User: The target is oxidized purine nucleoside triphosphate hydrolase: MTTRKVLTLTLVRNIADEVLMGLKKRGFGEGKWNGFGGKVEPGETIPQAAARELTEECGLRAHYLTKVGLLDFEFLNDPVIHEVHVFETREYSGTVVETEEMSPKWYKIEDIPFNEMWLDDPIWFPWYLKGGPQFYGYFLYKGFDTILKQELKSTDLPPTTTIFESVKSQQA
The starting binder is a nanobody: QLQLVESGGGLVQAGGSMRLSCAASRNIDIYFMGWHRQAPGKQRELVAKILEKTIDYADSVKGRFTISRDNTKNTVYLQMNSLKVEDTAVYYCAAIKRFDPEYYWGQGTQVTVSS

A model of the two together, with the target as the first chain:
């Protein structure tokens, strides 16, 4: 029986359209750049987990999170499918700080260090950058460095936004 | 659940060599593997770790210890050369995989280096 574990990944953008990446300082993936996220804990909604992980890992408090995609990761000989919900935010408070888990850094899109990231990142990131409907990606791995199968598509689902705090909307 | 069983420990004279093995209960392709040790009255410390081709050692063992893995046998090794009395500890095999923040630990194997 296949088991699904739910995780989050948040991509933070600033006014200069850069993306905030974190260099993982310890544990699995140490030495690789990532967005911010982790497991959904009991009692949390998925957006709540994404917001909590963002604060824990780099100090930022998202005012909203927009769901922009979903990634399914399967590993050969492992019955667990990792279901990663991908979010974006452009409005947040707090100061970016280095934590025990992450050393954050802003990257221009063209400078994203894909060769120091997971093999799947350069494959799905263009779908995220395209915008529009939520993207979906599926990856079947053997080990860490071999993708046996991949499937990327735009879905029919529009991005959906969760607002966390009293944030005044500005009329354009 | 991943299970890890260490073997190869025992008594060795200072200057000697010893090879530890860690047998895993399943395929280890997706695991970041390592060796940690705990001397009496001290905290557990990282000795060596291996992820794909990236290998790191604690400063105190560089040049003396070598970590390796054989994924076809689901086994990780620690070759320990030029052993010193201060290498005396219980040695633990450790594993962690992508998307899971918790380590899997073996039960440990005692290494005792006599002068």
């Amino acid at each position: 029986m296949t088991t699904r574990k739910v995780l989050t990944l948040t991509l933070v953008r600033n006014i200069a359209d850069e993306v905030l990446m974190g260099l993982k300082k310890r544990g699995f993936g140490e030495g690789k750049w990532n967005g911010f996220g982790g497991k959904v804990e009991p009692g949390e909604t998925i957006p709540q987990a994404a917001a909590r992980e963002l604060t824990e890992e780099c100090g930022l408090r998202a005012h909203y999170l927009t769901k922009v995609g979903l990634l399914d990761f399967e590993f050969l000989n492992d019955p667990v499918i990792h279901e990663v919900h991908v979010f974006e935010t452009r409005e947040y408070s707090g100061t970016v700080v280095e934590t025990e888990e992450m050393s954050p850094k802003w990257y221009k899109i063209e400078d994203i260090p894909f060769n120091e990231m997971w093999l799947d990142d350069p494959i799905w990131f263009p779908w995220y950058l395209k915008g529009g409907p939520q993207f979906y990606g599926y990856f079947l791995y053997k080990g860490f460095d071999t993708i046996l199968k991949q499937e990327l598509k735009s879905t029919d689902l529009p991005p959906t936004t969760t607002i966390f705090e009293s944030v005044k909307s500005q009329q354009a | 659940q991943l299970q890890l069983v260490e073997s190869g420990g025992g008594l060795v004279q200072a200057g000697g060599s010893m090879r530890l093995s860690c047998a895993a209960s399943r395929n280890i392709d997706i695991y970041f593997m390592g060796w940690h040790r705990q001397a009496p009255g001290k905290q557990r410390e990282l000795v060596a770790k291996i992820l794909e081709k990236t290998i790191d050692y604690a400063d105190s063992v560089k040049g003396r210890f070598t970590i390796s893995r054989d994924n076809t046998k689901n086994t990780v090794y620690l070759q320990m050369n030029s052993l010193k009395v201060e290498d005396t500890a219980v040695y633990y095999c450790a594993a962690i995989k992508r998307f899971d923040p918790e380590y899997y630990w073996g039960q440990g194997t005692q290494v005792t280096v006599s002068s």
Where do they meet?

Advisor: At a site made of target strands and loops. In the binder's CDR3, F99 sits among target L7, F73, F75, H82 and V84, while R98 and K97 form salt bridges with target D120 and D78, respectively. CDR1 and CDR2 reach target residues including F28, E30 and F144. Numbering is sequential along each chain, with no antibody scheme. The structures are computed rather than measured, as is every verdict on whether binding strengthens, weakens or holds.

User: What does D100L do to the starting design?

Advisor: It brings a large predicted loss. D100 in CDR3 only grazes target K5 and K39, and the leucine variant cannot be placed reliably. An acidic side chain probably suits those lysines better than a hydrophobic one.

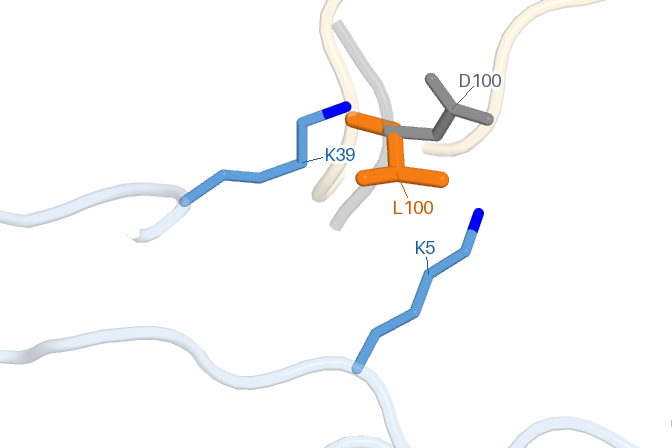
D100L is overlaid on the earlier pose near target K5 and K39, with the old side chain gray, the new one orange and target residues blue. Only one of the repeated predictions is pictured each time, with dashes for its possible hydrogen bonds; the text follows the consensus of the predictions, so the two can differ.

User: And the same substitution in CDR1, D29L?

Advisor: Predicted affinity decreases, so the start remains the current lead. D29 lightly touches target G143 and F144, and no dependable pose emerges with leucine. Such faint contacts do not explain the loss.

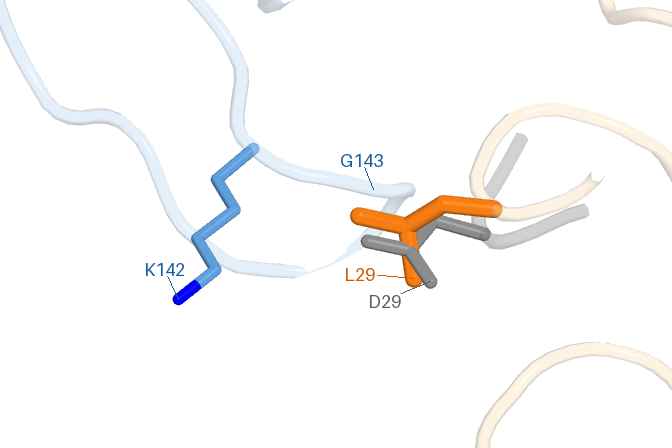
D29L is shown beside target K142 and G143.

User: How about E52Y with F99Q?

Advisor: Predicted affinity falls sharply. E52 in CDR2 rests against target F144, and F99 occupies the largely hydrophobic patch around target F73 and F75. The variant's placement is uncertain. A polar glutamine plausibly suits that patch poorly, but the two mutations' effects cannot be separated.

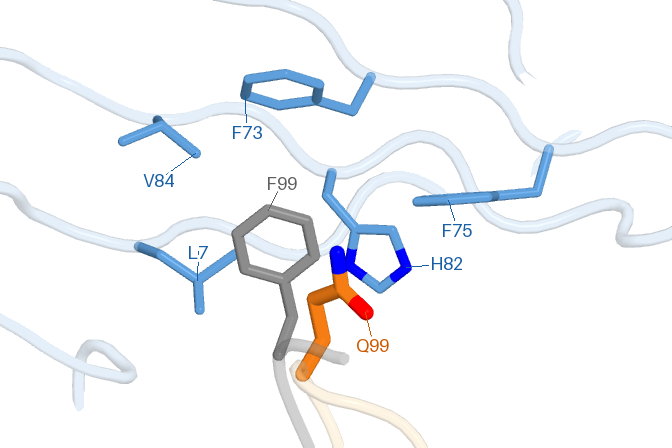
F99Q is overlaid on the earlier pose among target L7, F73, F75, H82 and V84.

User: What happens with I30V?

Advisor: This is a predicted loss. I30 in CDR1 lies against target F75 and D78. Valine is one carbon smaller and may fill that space less well, though there is no trustworthy pose to confirm it.

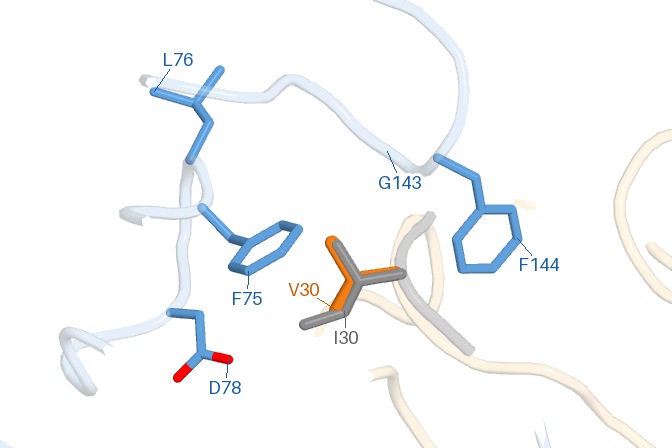
I30V is shown with target F75, D78 and nearby residues.

User: And F32S?

Advisor: Predicted affinity increases, and this variant becomes the current lead. Position 32 in CDR1 contacts target F28 with either side chain. Serine keeps the contact with much less bulk, which may let the target's ring settle more comfortably against the binder.

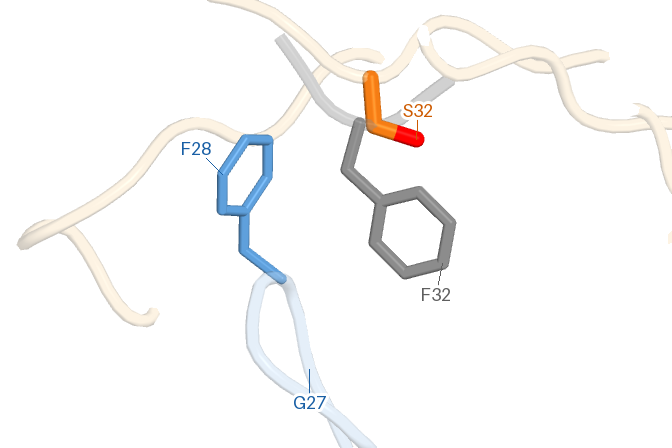
F32S is shown next to target G27 and F28.

User: With S32 in place, what about R98K and F99Y?

Advisor: Together they cause a large predicted loss. R98 lies against target F28 and W118 while pairing with D120, and F99 fills the hydrophobic patch. The variant has no convincing pose. Lysine lacks arginine's flat guanidinium group, and tyrosine adds a hydroxyl that may be costly to bury, so either could be responsible.

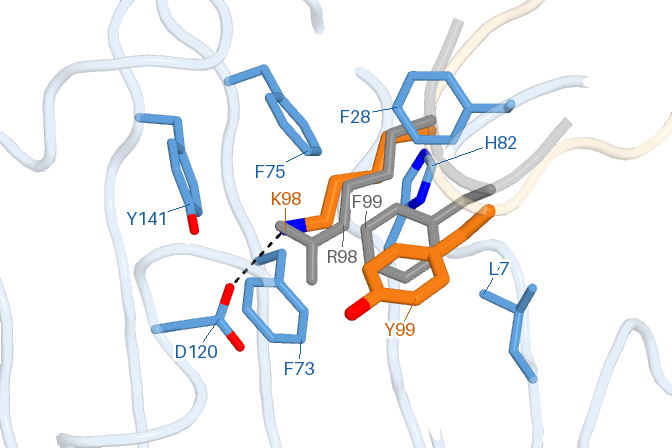
R98K and F99Y are shown with target residues including F28, F73, F75 and D120.

User: What does R98S do alone?

Advisor: Predicted affinity drops steeply. The complex cannot be modelled with confidence, but serine is presumably too short to reach target D120 or cover F28 and W118. With binder F99 unchanged, this shows that the arginine matters in its own right.

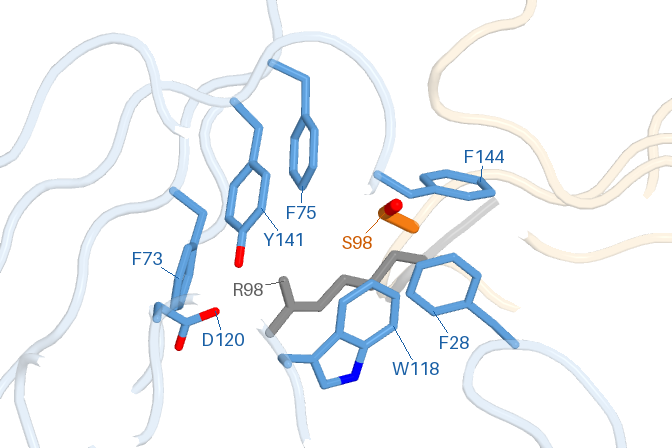
R98S is shown amid target residues including F28, W118 and D120.

User: How do D29R and E52R fare together?

Advisor: Predicted affinity is about the same, and neither is kept. Position 29 still only skims target G143 and F144. E52 sits near the like charge of target D145, whereas R52 forms a salt bridge with it and retains the contact with target F144. The new bridge may be worth little, or D29R may offset it.

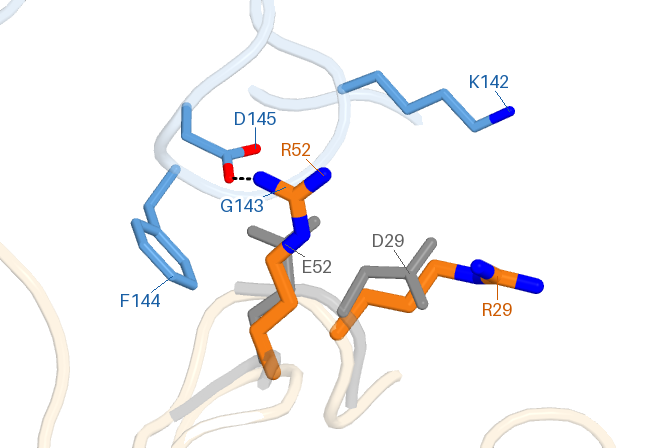
E52R and D29R are shown with target K142, G143, F144 and D145.

User: What about Y31R?

Advisor: The result is a large predicted loss. Y31 in CDR1 makes only glancing contact with target F28, and the arginine variant has no reliable placement. The contacts do not account for so large an effect, although tyrosine might support the loop's shape.

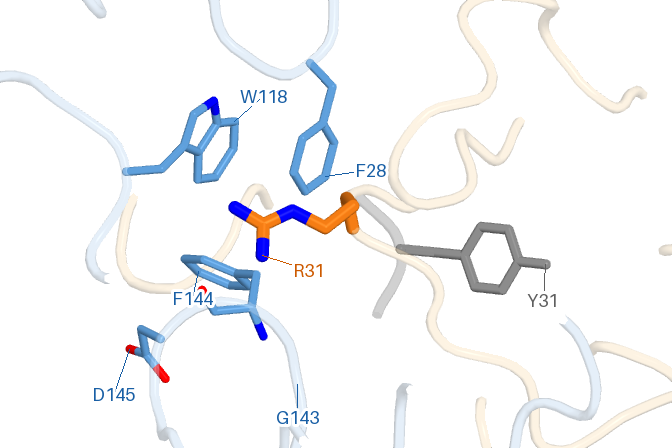
Y31R is overlaid on the earlier pose near target residues including F28, W118 and F144.

User: And L51I?

Advisor: Predicted affinity holds steady, and the current lead keeps L51. This CDR2 leucine presses against target F28 and F144, while isoleucine just brushes target G27, F28 and E30. The position seems to tolerate looser packing, at least from a similar hydrophobic side chain.

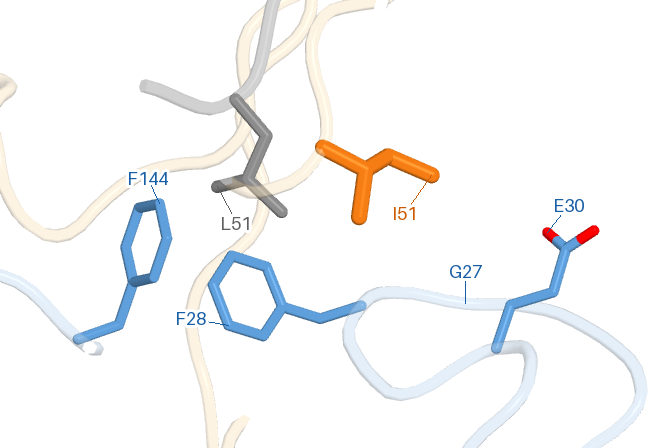
L51I is shown with target G27, F28, E30 and F144.

User: What comes of R26K with S32G?

Advisor: A predicted gain, and both CDR1 mutations enter the current lead. R26 has a salt bridge with target D78, but K26 has no lasting target contact. S32 lies against target F28, while G32 only grazes F28 and F144. Elsewhere, binder E52 gains contact with target D145. Removing the side chain at 32 may let the loops settle differently, but the contacts offer no clear explanation, and neither mutation can be credited alone.

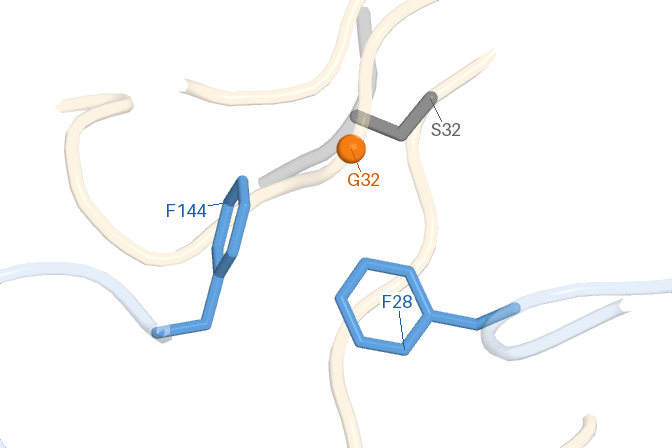
S32G is shown beside target F28 and F144.

User: From there, what about E52D and I96R?

Advisor: Predicted affinity decreases. D52 keeps the contacts with target F144 and D145, adds G143, and hydrogen bonds to the target backbone, though it remains near D145's negative charge. In CDR3, R96 contacts target F28 as I96 does, but brings a positive charge close to target K24, and binder R98 loses its contact with F28. Those costs may outweigh the new hydrogen bonds, though the mutations are not tested separately.

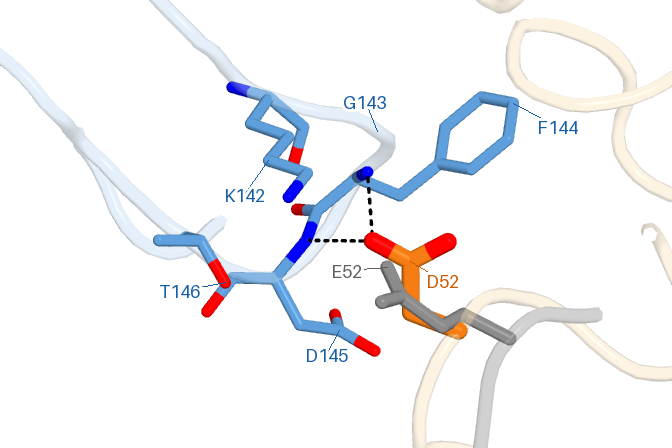
E52D is shown with the target stretch from K142 to T146.

User: How does N27L compare?

Advisor: It gives a predicted loss. N27 in CDR1 scarcely meets target N77, while leucine packs against it. A hydrophobic group may be a poor partner for that polar amide despite the closer contact.

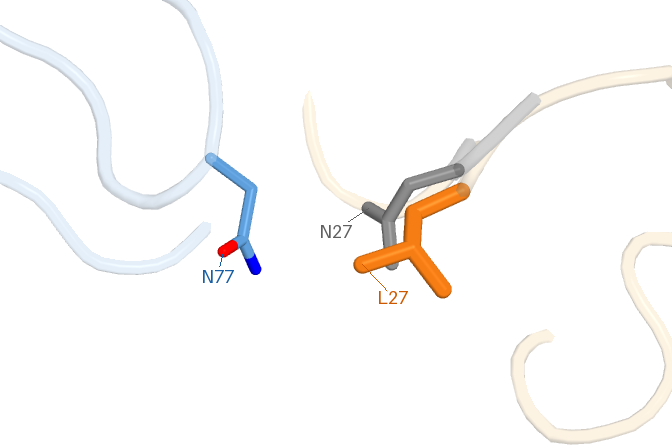
N27L is shown next to target N77.

User: And Y31I with K97F?

Advisor: Predicted affinity is far lower. In the current lead, Y31 lightly touches target F28 and F144, and K97 pairs with target D78. The variant yields no dependable pose. Phenylalanine cannot form that salt bridge, but Y31R suggests that losing the tyrosine could also contribute.

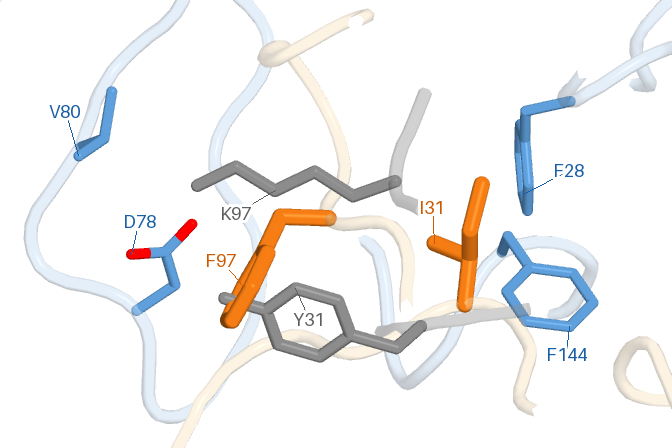
Y31I and K97F are overlaid on the earlier pose with target F28, D78, V80 and F144.

User: What does R98S do now that K26 and G32 are present?

Advisor: Again there is a large predicted loss. R98 still joins target F28, W118 and D120 in the current lead, and serine leaves the binder's placement unresolved. The CDR1 changes apparently do not relieve the need for arginine here.

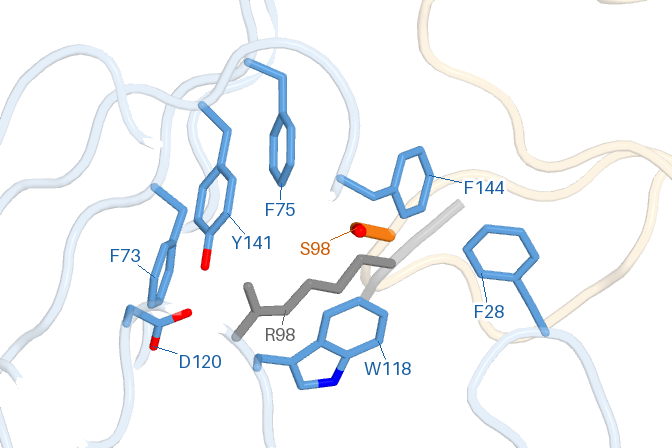
R98S is shown with target residues including F28, W118, D120 and Y141.

User: What about K97R?

Advisor: Predicted affinity increases, so R97 joins the current lead. Both side chains form a salt bridge with target D78, and binder D29 now rests against target G143. Arginine's longer reach and broader charged group may give the pairing better geometry and let CDR1 sit closer.

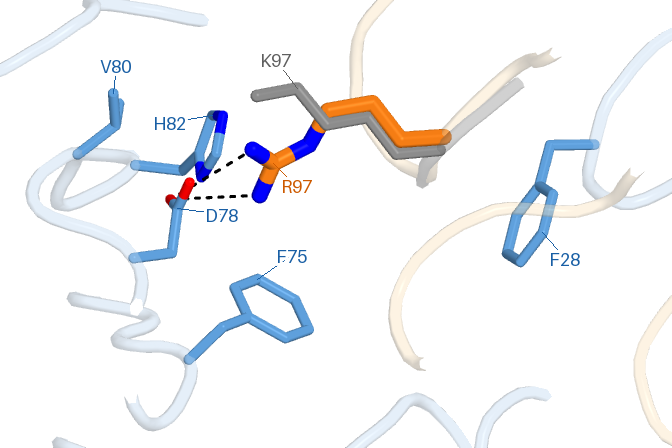
K97R is shown with target D78 and surrounding residues, including F75 and V80.

User: And E52G?

Advisor: Predicted affinity is essentially unchanged, and E52 stays. Glutamate lies against target F144, which glycine hardly reaches, and binder D29 loses its contact with target G143. Those contacts seem to add little on balance.

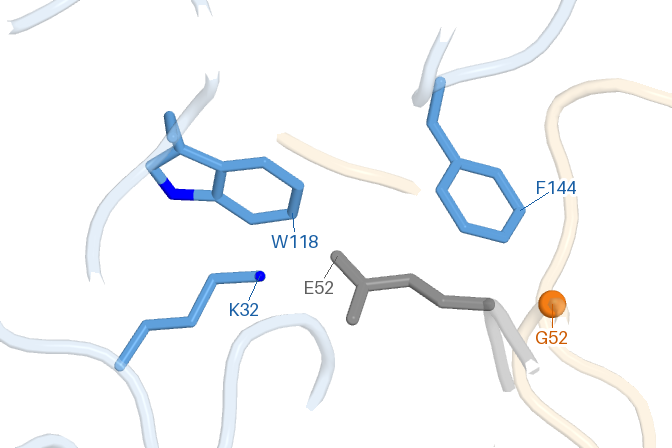
E52G is shown with target K32, W118 and F144.

User: Which design ranks highest overall?

Advisor: The variant carrying R26K, F32G and K97R relative to the start: QLQLVESGGGLVQAGGSMRLSCAASKNIDIYGMGWHRQAPGKQRELVAKILEKTIDYADSVKGRFTISRDNTKNTVYLQMNSLKVEDTAVYYCAAIRRFDPEYYWGQGTQVTVSS
Its predicted affinity is far higher than the starting design's, and its modelled interface is moderately confident.

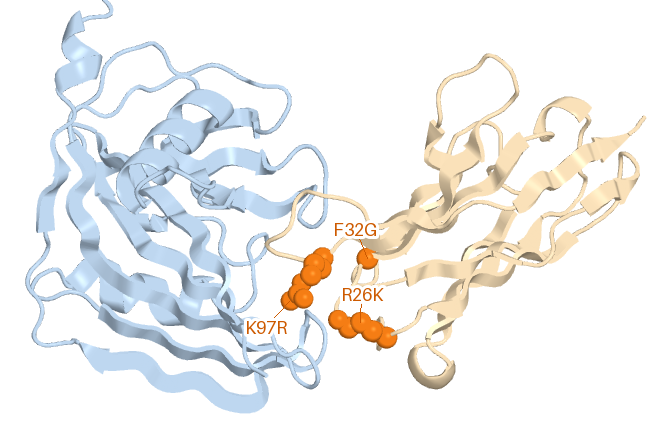
The whole final complex is shown with the target pale blue, the binder pale orange and the side chains that differ from the start as orange spheres.

User: What does this target want from a binder?

Advisor: The predictions favor an interface built around CDR3. The clearest requirement is arginine at 98, which covers target F28 and W118, pairs with D120 and, in the final model, hydrogen bonds to Y141. Beside it, they favor arginine at 97 for target D78 and aspartate at 100, which ends up paired with target K39. Phenylalanine at 99 appears to suit the hydrophobic patch, although it is only ever changed alongside another residue.

In CDR1, they favor isoleucine at 30 against target F75, tyrosine at 31, and a small residue at 32 near target F28. CDR2 is more permissive, accepting isoleucine at 51 or glycine at 52, while its K49 salt bridge with target E30 is untested.

The changes to avoid, by these predictions, are shortening binder R98 or I30, replacing Y31 with arginine, and putting leucine at the polar positions 27, 29 or 100. A positive charge at 96, near target K24, is also suspect.